# Designing a nanobody against an Aeromonas nuclease-domain protein

The target is the Phage-Barnase-EndoU-ColicinE5/D-RelE like nuclease 2 domain-containing protein from Aeromonas.

Target sequence, possibly a single domain: MELEDLKGLGVEKRLPAIEQEPPAATQEDAVAVLVSKFGFVGNEASVMMVTPVGDIQVCRGSLPHIVEKRPHARERYVNHAIVTLQNPFEVWEVAYDDGSYRYAFIGTFEERNMMLVVATITPDKILWNFMQSEAKSMNKHRHGKLVYARHK

Starting nanobody, numbered sequentially along the chain: ELQLVESGGGLVQAGGSLTVSCAASGFRLVQLISGWSRQAPGKERELVAMINIFDDTDYADTVEGRFTISRDNAKNTLYLQMNSLKPEDTAMYYCVAGRYGNGRLTLDTVDYWGQGTQVTVSG

Modelled complex:
């Protein structure tokens, strides 16, 4: 299998640059940004996202986990995460040591922005985490089974 | 799966106003670029209005200043307020959405189409 070089991708293989959300002042405000952008209303516990590998559930209770790892950072990239779920460059099915599988969605944008979005597969497809990354760091996530490629 | 169901079409006199609605289920419109397309008898489909995940709106020149698109995130519903209607606005109006939420819709990037609601402008 021949992998494209992420660092050298042509502009036609990158999505247009998109605007970050402003950094939130608190973890609670950061969660509120995610709640708003993923489209939760009222007391809904989850919402659905369409992706090329099937529908992915976003659980309200899981959102604090995403933002707590890097305060004032992850919520800034929520729009990139949404677009990466909807229109990934690649999706990889990756096995973990515990025998579980996850999807790694690779997002490529202008201005050399790269996005990793991770979702569980079993028992349900659920958004797990997302982070902005650089091309060098992305290659370590391009392992296992390639299940989707935008330009293939 | 995203389903889009339009309503509110009907017969209206020239110069009148009408609002059409699009109820979405399955996924949230706030996550998508969405809009309205129309097709008049014997003509090609035309995108007339769109709204993206940043709430930026854009309109076809033929409707700008007369039509207003809006989205109610709590109801997961898209609206098109049509004012100063002309006979040439007579068409089937389709709710449309694309997964690339920060860009612009083109007919090639629409992923989801509703079944349409007929708007007829007389006189």
């Amino acid at each position: 299998m021949e992998l494209e070089d992420l660092k050298g991708l042509g502009v036609e293989k990158r999505l247009p640059a998109i605007e970050q959300e402003p950094p939130a002042a608190t973890q609670e405000d950061a969660v509120a940004v995610l709640v708003s952008k993923f489209g939760f209303v009222g007391n809904e516990a989850s919402v659905m996202m369409v992706t090329p590998v099937g529908d992915i559930q976003v659980c309200r209770g899981s959102l604090p986990h995403i933002v707590e790892k890097r305060p004032h950072a992850r919520e800034r990239y929520v729009n990139h995460a949404i677009v990466t779920l909807q229109n990934p460059f690649e999706v990889w099915e990756v096995a973990y040591d515990d025998g579980s599988y996850r999807y790694a969605f690779i997002g490529t944008f202008e201005e050399r922005n790269m996005m990793l979005v991770v979702a569980t597969i079993t028992p349900d497809k659920i958004l797990w985490n997302f982070m902005q990354s650089e091309a060098k760091s992305m290659n370590k996530h391009r392992h296992g089974k390639l299940v989707y490629a935008r330009h293939k | 799966e995203l389903q889009l169901v339009e309503s509110g079409g009907g017969l209206v006199q020239a110069g009148g106003s009408l609002t059409v609605s699009c109820a979405a289920s399955g996924f949230r419109l706030v996550q998508l670029i969405s809009g309205w397309s129309r097709q008049a008898p014997g003509k090609e489909r035309e995108l007339v209005a769109m709204i993206n995940i940043f709430d930026d709106t854009d309109y076809a020149d033929t409707v700008e200043g007369r039509f207003t698109i809006s989205r109610d995130n709590a109801k997961n519903t898209l609206y098109l307020q049509m004012n100063s209607l002309k006979p040439e606005d007579t068409a089937m109006y389709y709710c449309v959405a694309g997964r690339y939420g920060n860009g612009r819709l083109t007919l090639d990037t629409v992923d989801y189409w509703g079944q349409g609601t007929q708007v007829t402008v007389s006189g």

Every structure and binding outcome here is a computed prediction, and none has been measured.

## CDR1 and CDR3 at the target's helices and strands

Step 1 combines p.Val30Gln and p.Tyr100Gly. In the starting nanobody, our first parent, Val30 of CDR1 grazes target residues Ser36 to Gly39, and Tyr100 of CDR3 rests on the target's helical Val83. The model says the pair weakens the interface, so the parent stays. No reliable pose emerges; losing the ring and crowding position 30 are both possible causes.

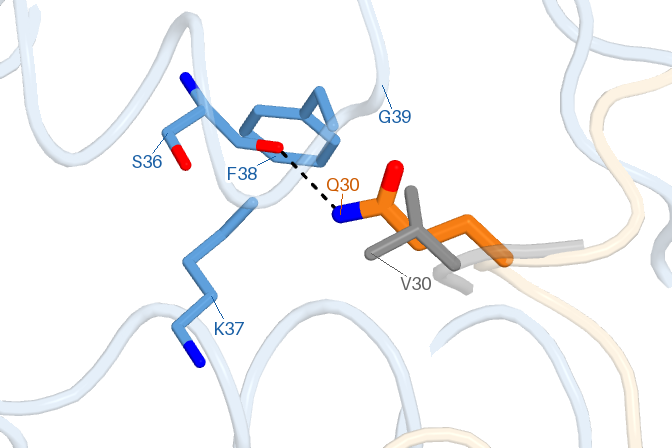
The p.Val30Gln site, with the old side chain gray, the new one orange and target Ser36 to Gly39 blue. The close-ups each come from a single predicted structure, whose polar contacts are dashed; the description keeps to bonds found in a majority of the models.

Step 2 makes p.Phe27Ser and p.Asn102Val. Phe27 of CDR1 lies across target strand residues Met48, Met49, Val50 and Asp55, while Asn102 of CDR3 meets target loop residue Ile18. This form is predicted to perform on a par with the parent and is not kept. Ser27 only brushes target Val50, but Val102 reaches target Ile18 and Val83, and binder Gln31 and Tyr100 gain packing. These gains may offset the lost ring.

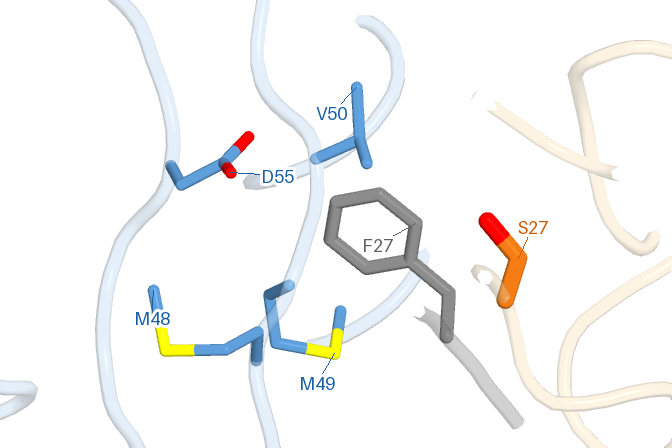
The p.Phe27Ser site beside target Met48, Met49, Val50 and Asp55.

Step 3 pairs p.Leu32Phe with p.Asn102Gly. Leu32 of CDR1 skims target Gln86, and Asn102 leans on target Ile18. Against the target, the modelled variant performs better than the parent and replaces it. Phe32 still only skims target Gln86, Gly102 grazes target Pro16, and binder Phe27 loses its strand packing. The contacts do not explain the gain.

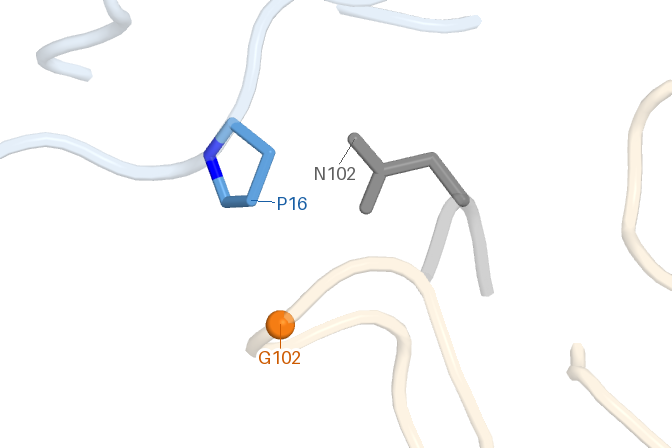
The p.Asn102Gly site near target Pro16, with the old binder laid onto the new pose.

Step 4 introduces p.Gln31Asn and p.Tyr100Asp. Gln31 of CDR1 hydrogen-bonds to the backbone of target Phe38, touches target Met49, and bonds through its own backbone to target Gln86. Tyr100 covers target Val83. The model says these mutations greatly weaken the interface, and they are dropped. With no dependable pose, we can only suspect that a carboxylate is a poor partner for valine or that the shorter amide fits badly.

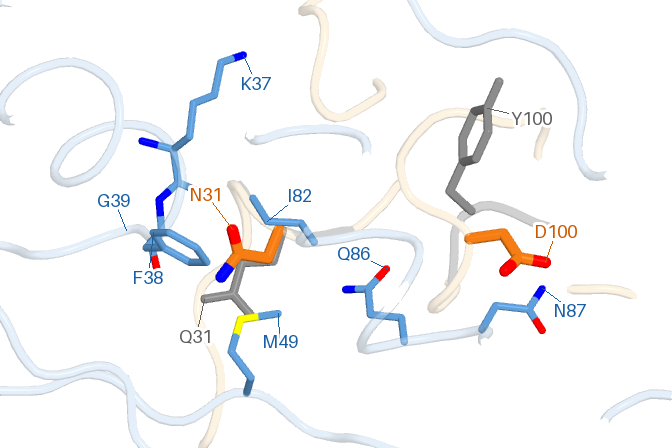
The p.Gln31Asn and p.Tyr100Asp variant laid onto the parent's pose, near target Phe38, Met49, Ile82 and Gln86.

Step 5 repeats p.Gln31Asn, now with p.Gly102Asn. Gln31 engages target Phe38, Met49 and Gln86, while Gly102 just reaches target Pro16. This form is predicted to perform far worse than the parent, which stays. Asn31 keeps the same contacts, Asn102 meets target Val83, and binder Arg28 loses its packing against target Gly39. Such small shifts hardly explain the drop, although both Asn31 variants fare badly, hinting that length matters here.

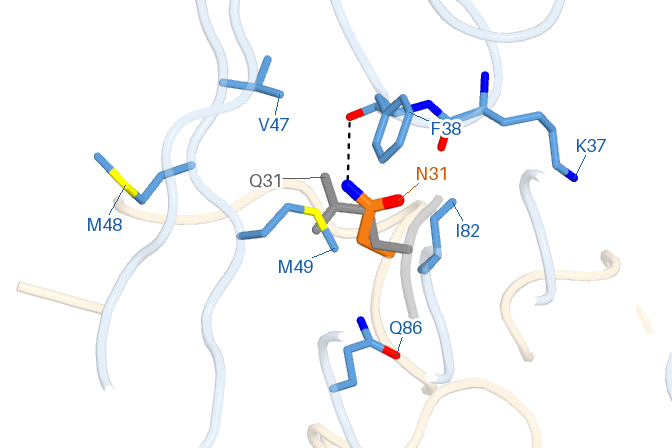
The p.Gln31Asn site among target Phe38, Met48, Met49 and Gln86.

## The strand surface and the region around target Gln86

Step 6 makes p.Phe27Tyr alone. In this parent, Phe27 has no lasting contact with the target. The modelled variant performs better and becomes the parent. Tyr27 lies across target Met48, Met49, Val50 and Asp55 and hydrogen-bonds to that aspartate, while binder Gln31 gains a bond to the backbone of target Met48. The hydroxyl probably anchors the ring on this largely nonpolar surface.

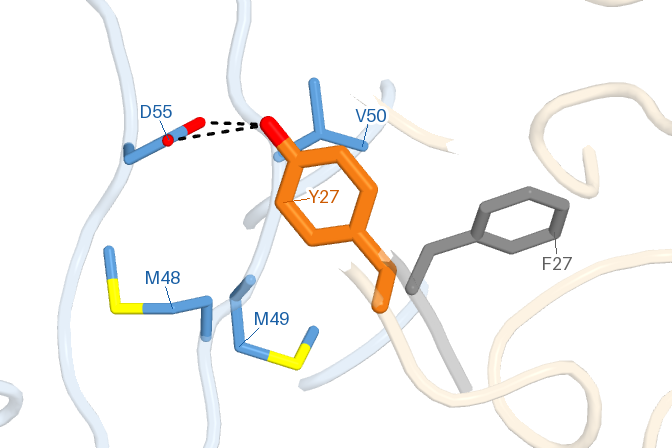
The p.Phe27Tyr site beside target Met48, Met49, Val50 and Asp55.

Step 7 removes two hydroxyls with p.Tyr27Phe and p.Tyr100Phe. Tyr27 holds the strands, and Tyr100 touches target Ile18 and Val83. The model says the pair weakens the interface, so both tyrosines stay. Phe100 keeps its partners and adds target Pro16 and a backbone bond to target Asn87, but Phe27 disengages and other CDR1 contacts go too. Position 27 is the likelier cause.

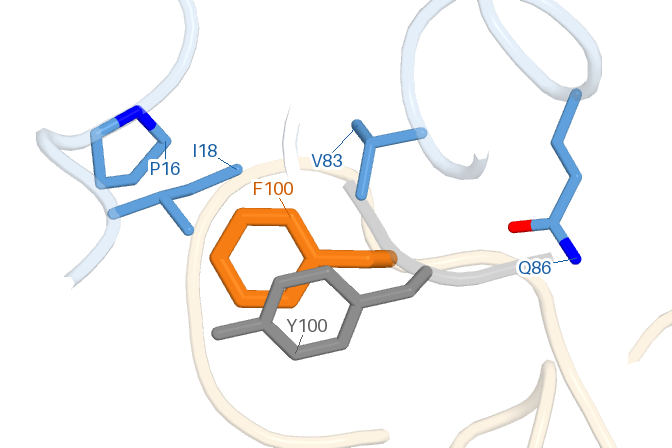
The p.Tyr100Phe site near target Pro16, Ile18, Val83 and Gln86.

Step 8 combines p.Phe32Leu and p.Arg104Asp. Phe32 now rests on target Val50, while Arg104 of CDR3 has no stable partner on the target. This form is predicted to perform better than the parent, and both mutations carry forward. Leu32 makes only glancing contact and Asp104 none that persists. Binder Arg99 gains a backbone bond to target Gln86, and Tyr100 shifts onto target Gln86 and Asn87, so the benefit may come indirectly from CDR3 resettling.

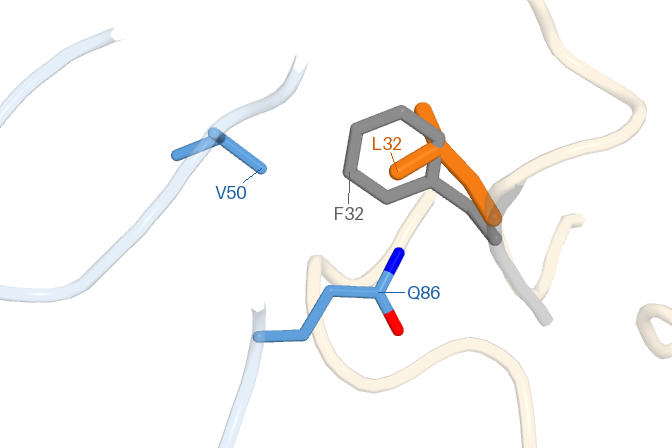
The p.Phe32Leu site beside target Val50 and Gln86.

## Aromatic rings across the binding loops

Step 9 makes p.Phe54Asn and p.Arg99Ala. Phe54 of CDR2 sits against target Ile18 and Asn79; Arg99 of CDR3 touches target Val50 besides bonding to Gln86. The modelled variant performs worse than the parent and is set aside. Asn54 turns to target Glu19 and bonds to its backbone, while Ala99 scarcely reaches target Gln86. The new polar contact apparently cannot repay the lost packing.

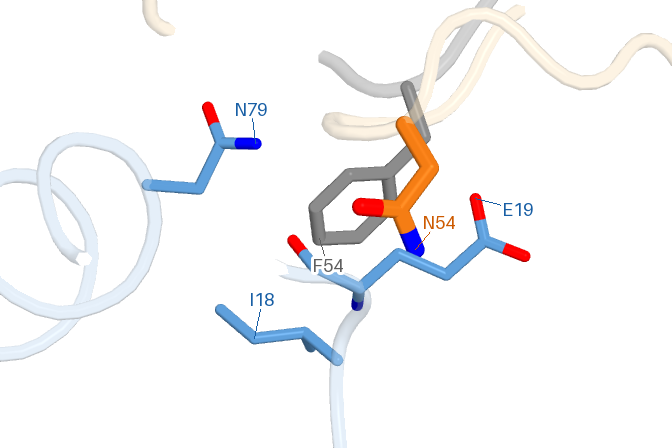
The p.Phe54Asn site near target Ile18, Glu19 and Asn79.

Step 10 applies p.Tyr27Phe and p.Tyr100Phe to the newer parent, where Tyr27 contacts target Met48, Val50 and Asp55, and Tyr100 contacts target Gln86 and Asn87. The model says the pair weakens the interface, and the parent stays. Both rings keep their packing this time, but the hydrogen bond to target Asp55 disappears. With step 6, this suggests that the bond itself is valuable.

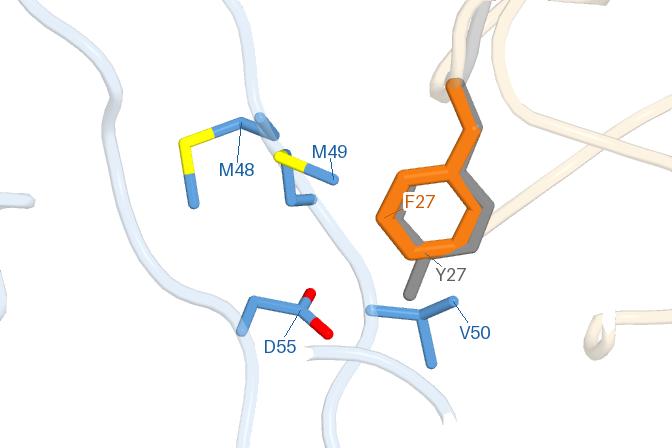
The p.Tyr27Phe site beside target Met48, Met49, Val50 and Asp55.

Step 11 pairs p.Tyr27Val with p.Phe54Leu, replacing the rings that lie on the target's strands and on its Ile18 and Asn79. This form is predicted to perform far worse than the parent and is discarded. Leu54 keeps the same partners, whereas Val27 only brushes target Val50. Valine is probably too short to span the strands, and its side chain cannot bond to target Asp55.

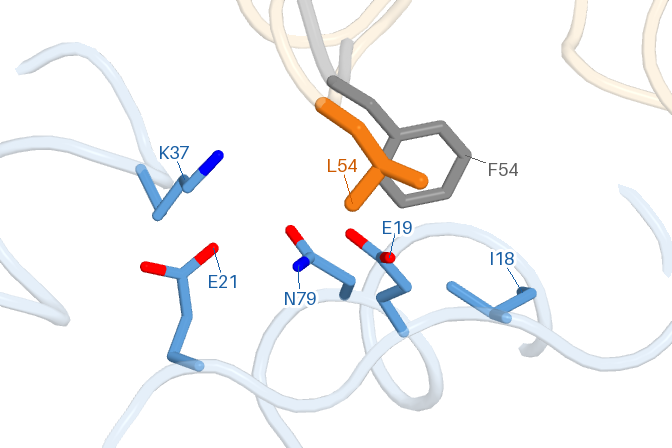
The p.Phe54Leu site among target Ile18, Glu19, Lys37 and Asn79.

## CDR1 near target Glu44

Step 12 introduces p.Arg28Leu and p.Leu32Met. Arg28 lies along target Gly39 and Val47 and forms a salt bridge with target loop residue Glu44; Leu32 grazes target Val50 and Gln86. The modelled variant performs far worse, so the parent stays. Leu28 preserves the packing without the salt bridge, Met32 finds no steady partner, and binder Tyr27 and Arg99 lose some contact. The missing charge is the likeliest cause.

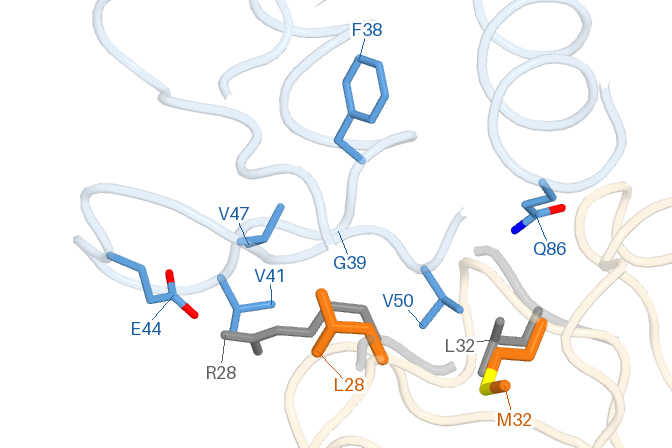
The p.Arg28Leu and p.Leu32Met sites with target Gly39, Glu44, Val47, Val50 and Gln86.

Step 13 combines p.Gly26Asn and p.Arg28Thr. Gly26 lightly touches target Met48, and Arg28 pairs with target Glu44. The model says these mutations greatly weaken the interface, and neither is kept. The pose is too uncertain to read. Losing the salt bridge would again fit, though CDR1 may also need glycine's flexibility.

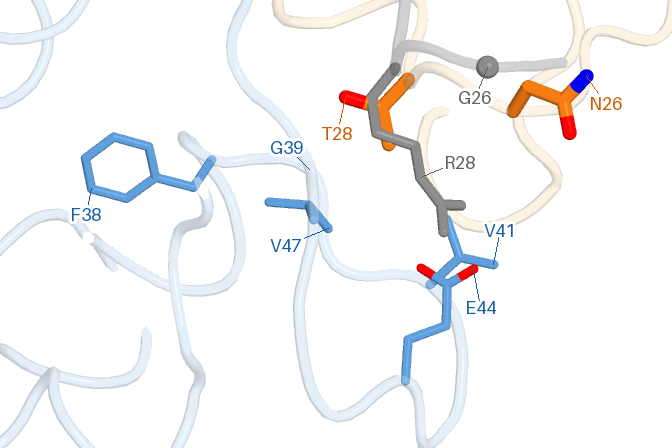
The p.Arg28Thr and p.Gly26Asn sites with target Gly39, Val41, Glu44 and Val47.

## Around target Phe38 and Met49

Step 14 makes p.Gln31Met and p.Gly101Gln. Gln31 bonds to the backbones of target Phe38 and Met48 and touches Met49, and both binder residues bond through their backbones to target Gln86. This form is predicted to perform better and becomes the parent. Met31 keeps its backbone bond and nestles among target Phe38, Met49 and Ile82. Gln101 only grazes target Leu15 and Asn87, while binder Tyr100 returns to target Val83. A long nonpolar side chain plausibly suits the greasy surroundings of position 31 better than an amide, though neither mutation is tested alone.

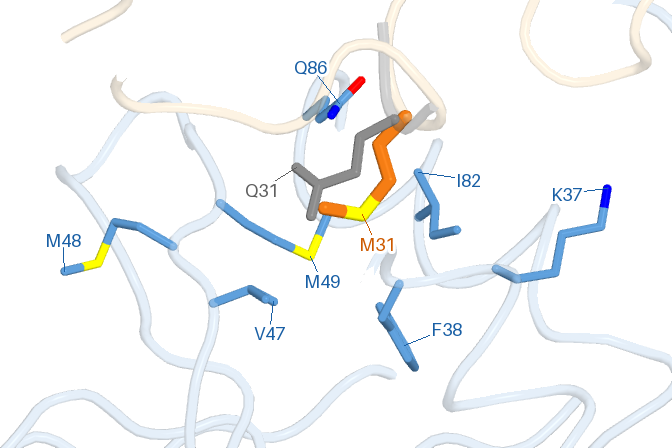
The p.Gln31Met site among target Phe38, Met49, Ile82 and Gln86.

Step 15 pairs p.Tyr27Ser with p.Val30Ile. Tyr27 spans the strands and bonds to target Asp55, while Val30 skims target Ser36 to Gly39. The modelled variant performs far worse than the parent and is dropped. Ile30 gains packing against target Lys37, but Ser27 hardly reaches the strands and loses the bond. Serine may cost more here than in step 2 because it replaces an anchored ring, with no Val102 to compensate.

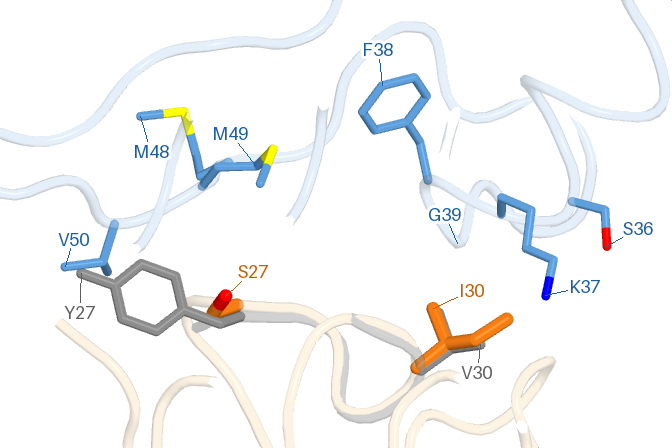
The p.Tyr27Ser and p.Val30Ile sites with target Ser36 to Gly39 and Met48 to Val50.

## The flanks of CDR3, and CDR2

Step 16 makes p.Tyr112Leu in CDR3, where Tyr112 just brushes target Val50. The model says this weakens the interface, so tyrosine stays. Leu112 has no persistent target contact. So faint a loss explains little, and the ring may instead help support the loop.

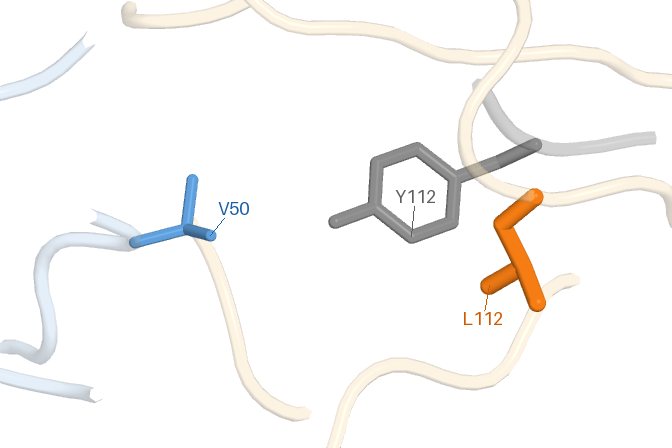
The p.Tyr112Leu site near target Val50.

Step 17 combines p.Phe54Leu and p.Arg99Glu. Phe54 rests on target Ile18 and Asn79, and Arg99 on target Val50 and Gln86. This form is predicted to perform far worse than the parent, which stays. No trustworthy pose results, so the charge reversal, the lost ring or both could be responsible.

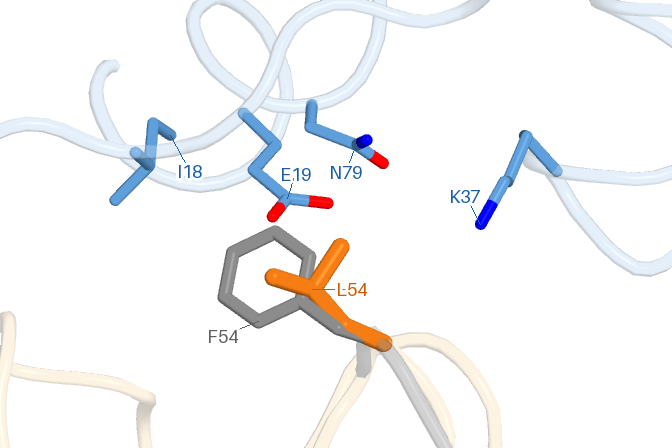
The p.Phe54Leu site near target Ile18 and Asn79, with the variant laid onto the parent's pose.

## The whole interface

The best design is the parent from step 14, predicted to bind far better than the start, with a confidently modelled interface. It carries p.Phe27Tyr, p.Gln31Met, p.Gly101Gln, p.Asn102Gly and p.Arg104Asp.

Final sequence: ELQLVESGGGLVQAGGSLTVSCAASGYRLVMLISGWSRQAPGKERELVAMINIFDDTDYADTVEGRFTISRDNAKNTLYLQMNSLKPEDTAMYYCVAGRYQGGDLTLDTVDYWGQGTQVTVSG

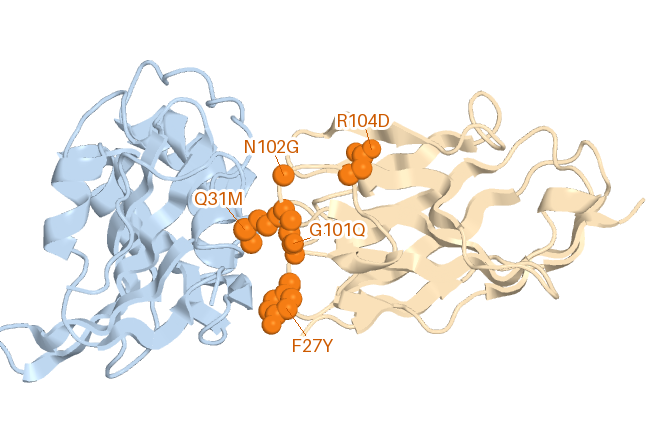
The final complex, with the target pale blue, the binder pale orange and side chains that differ from the start as orange spheres.

The predictions favor an interface led by CDR1. The clearest preference is for tyrosine at position 27, whose ring covers the target's strands while its hydroxyl bonds to Asp55. Paired mutations also point to arginine at 28, opposite target Glu44, and a long nonpolar side chain at 31, among target Phe38, Met49 and Ile82. Binder Phe54, Arg99 and Tyr100 extend the packing to target Ile18, Asn79, Val50, Gln86 and Val83, and binder Tyr112 is worth keeping despite its light contact.

The predictions disfavor removing the ring or hydroxyl of Tyr27, neutralizing position 28 and shortening 31 to asparagine. On less direct evidence, they also disfavor giving up the ring at 54 or placing small or acidic residues at 99 and 100.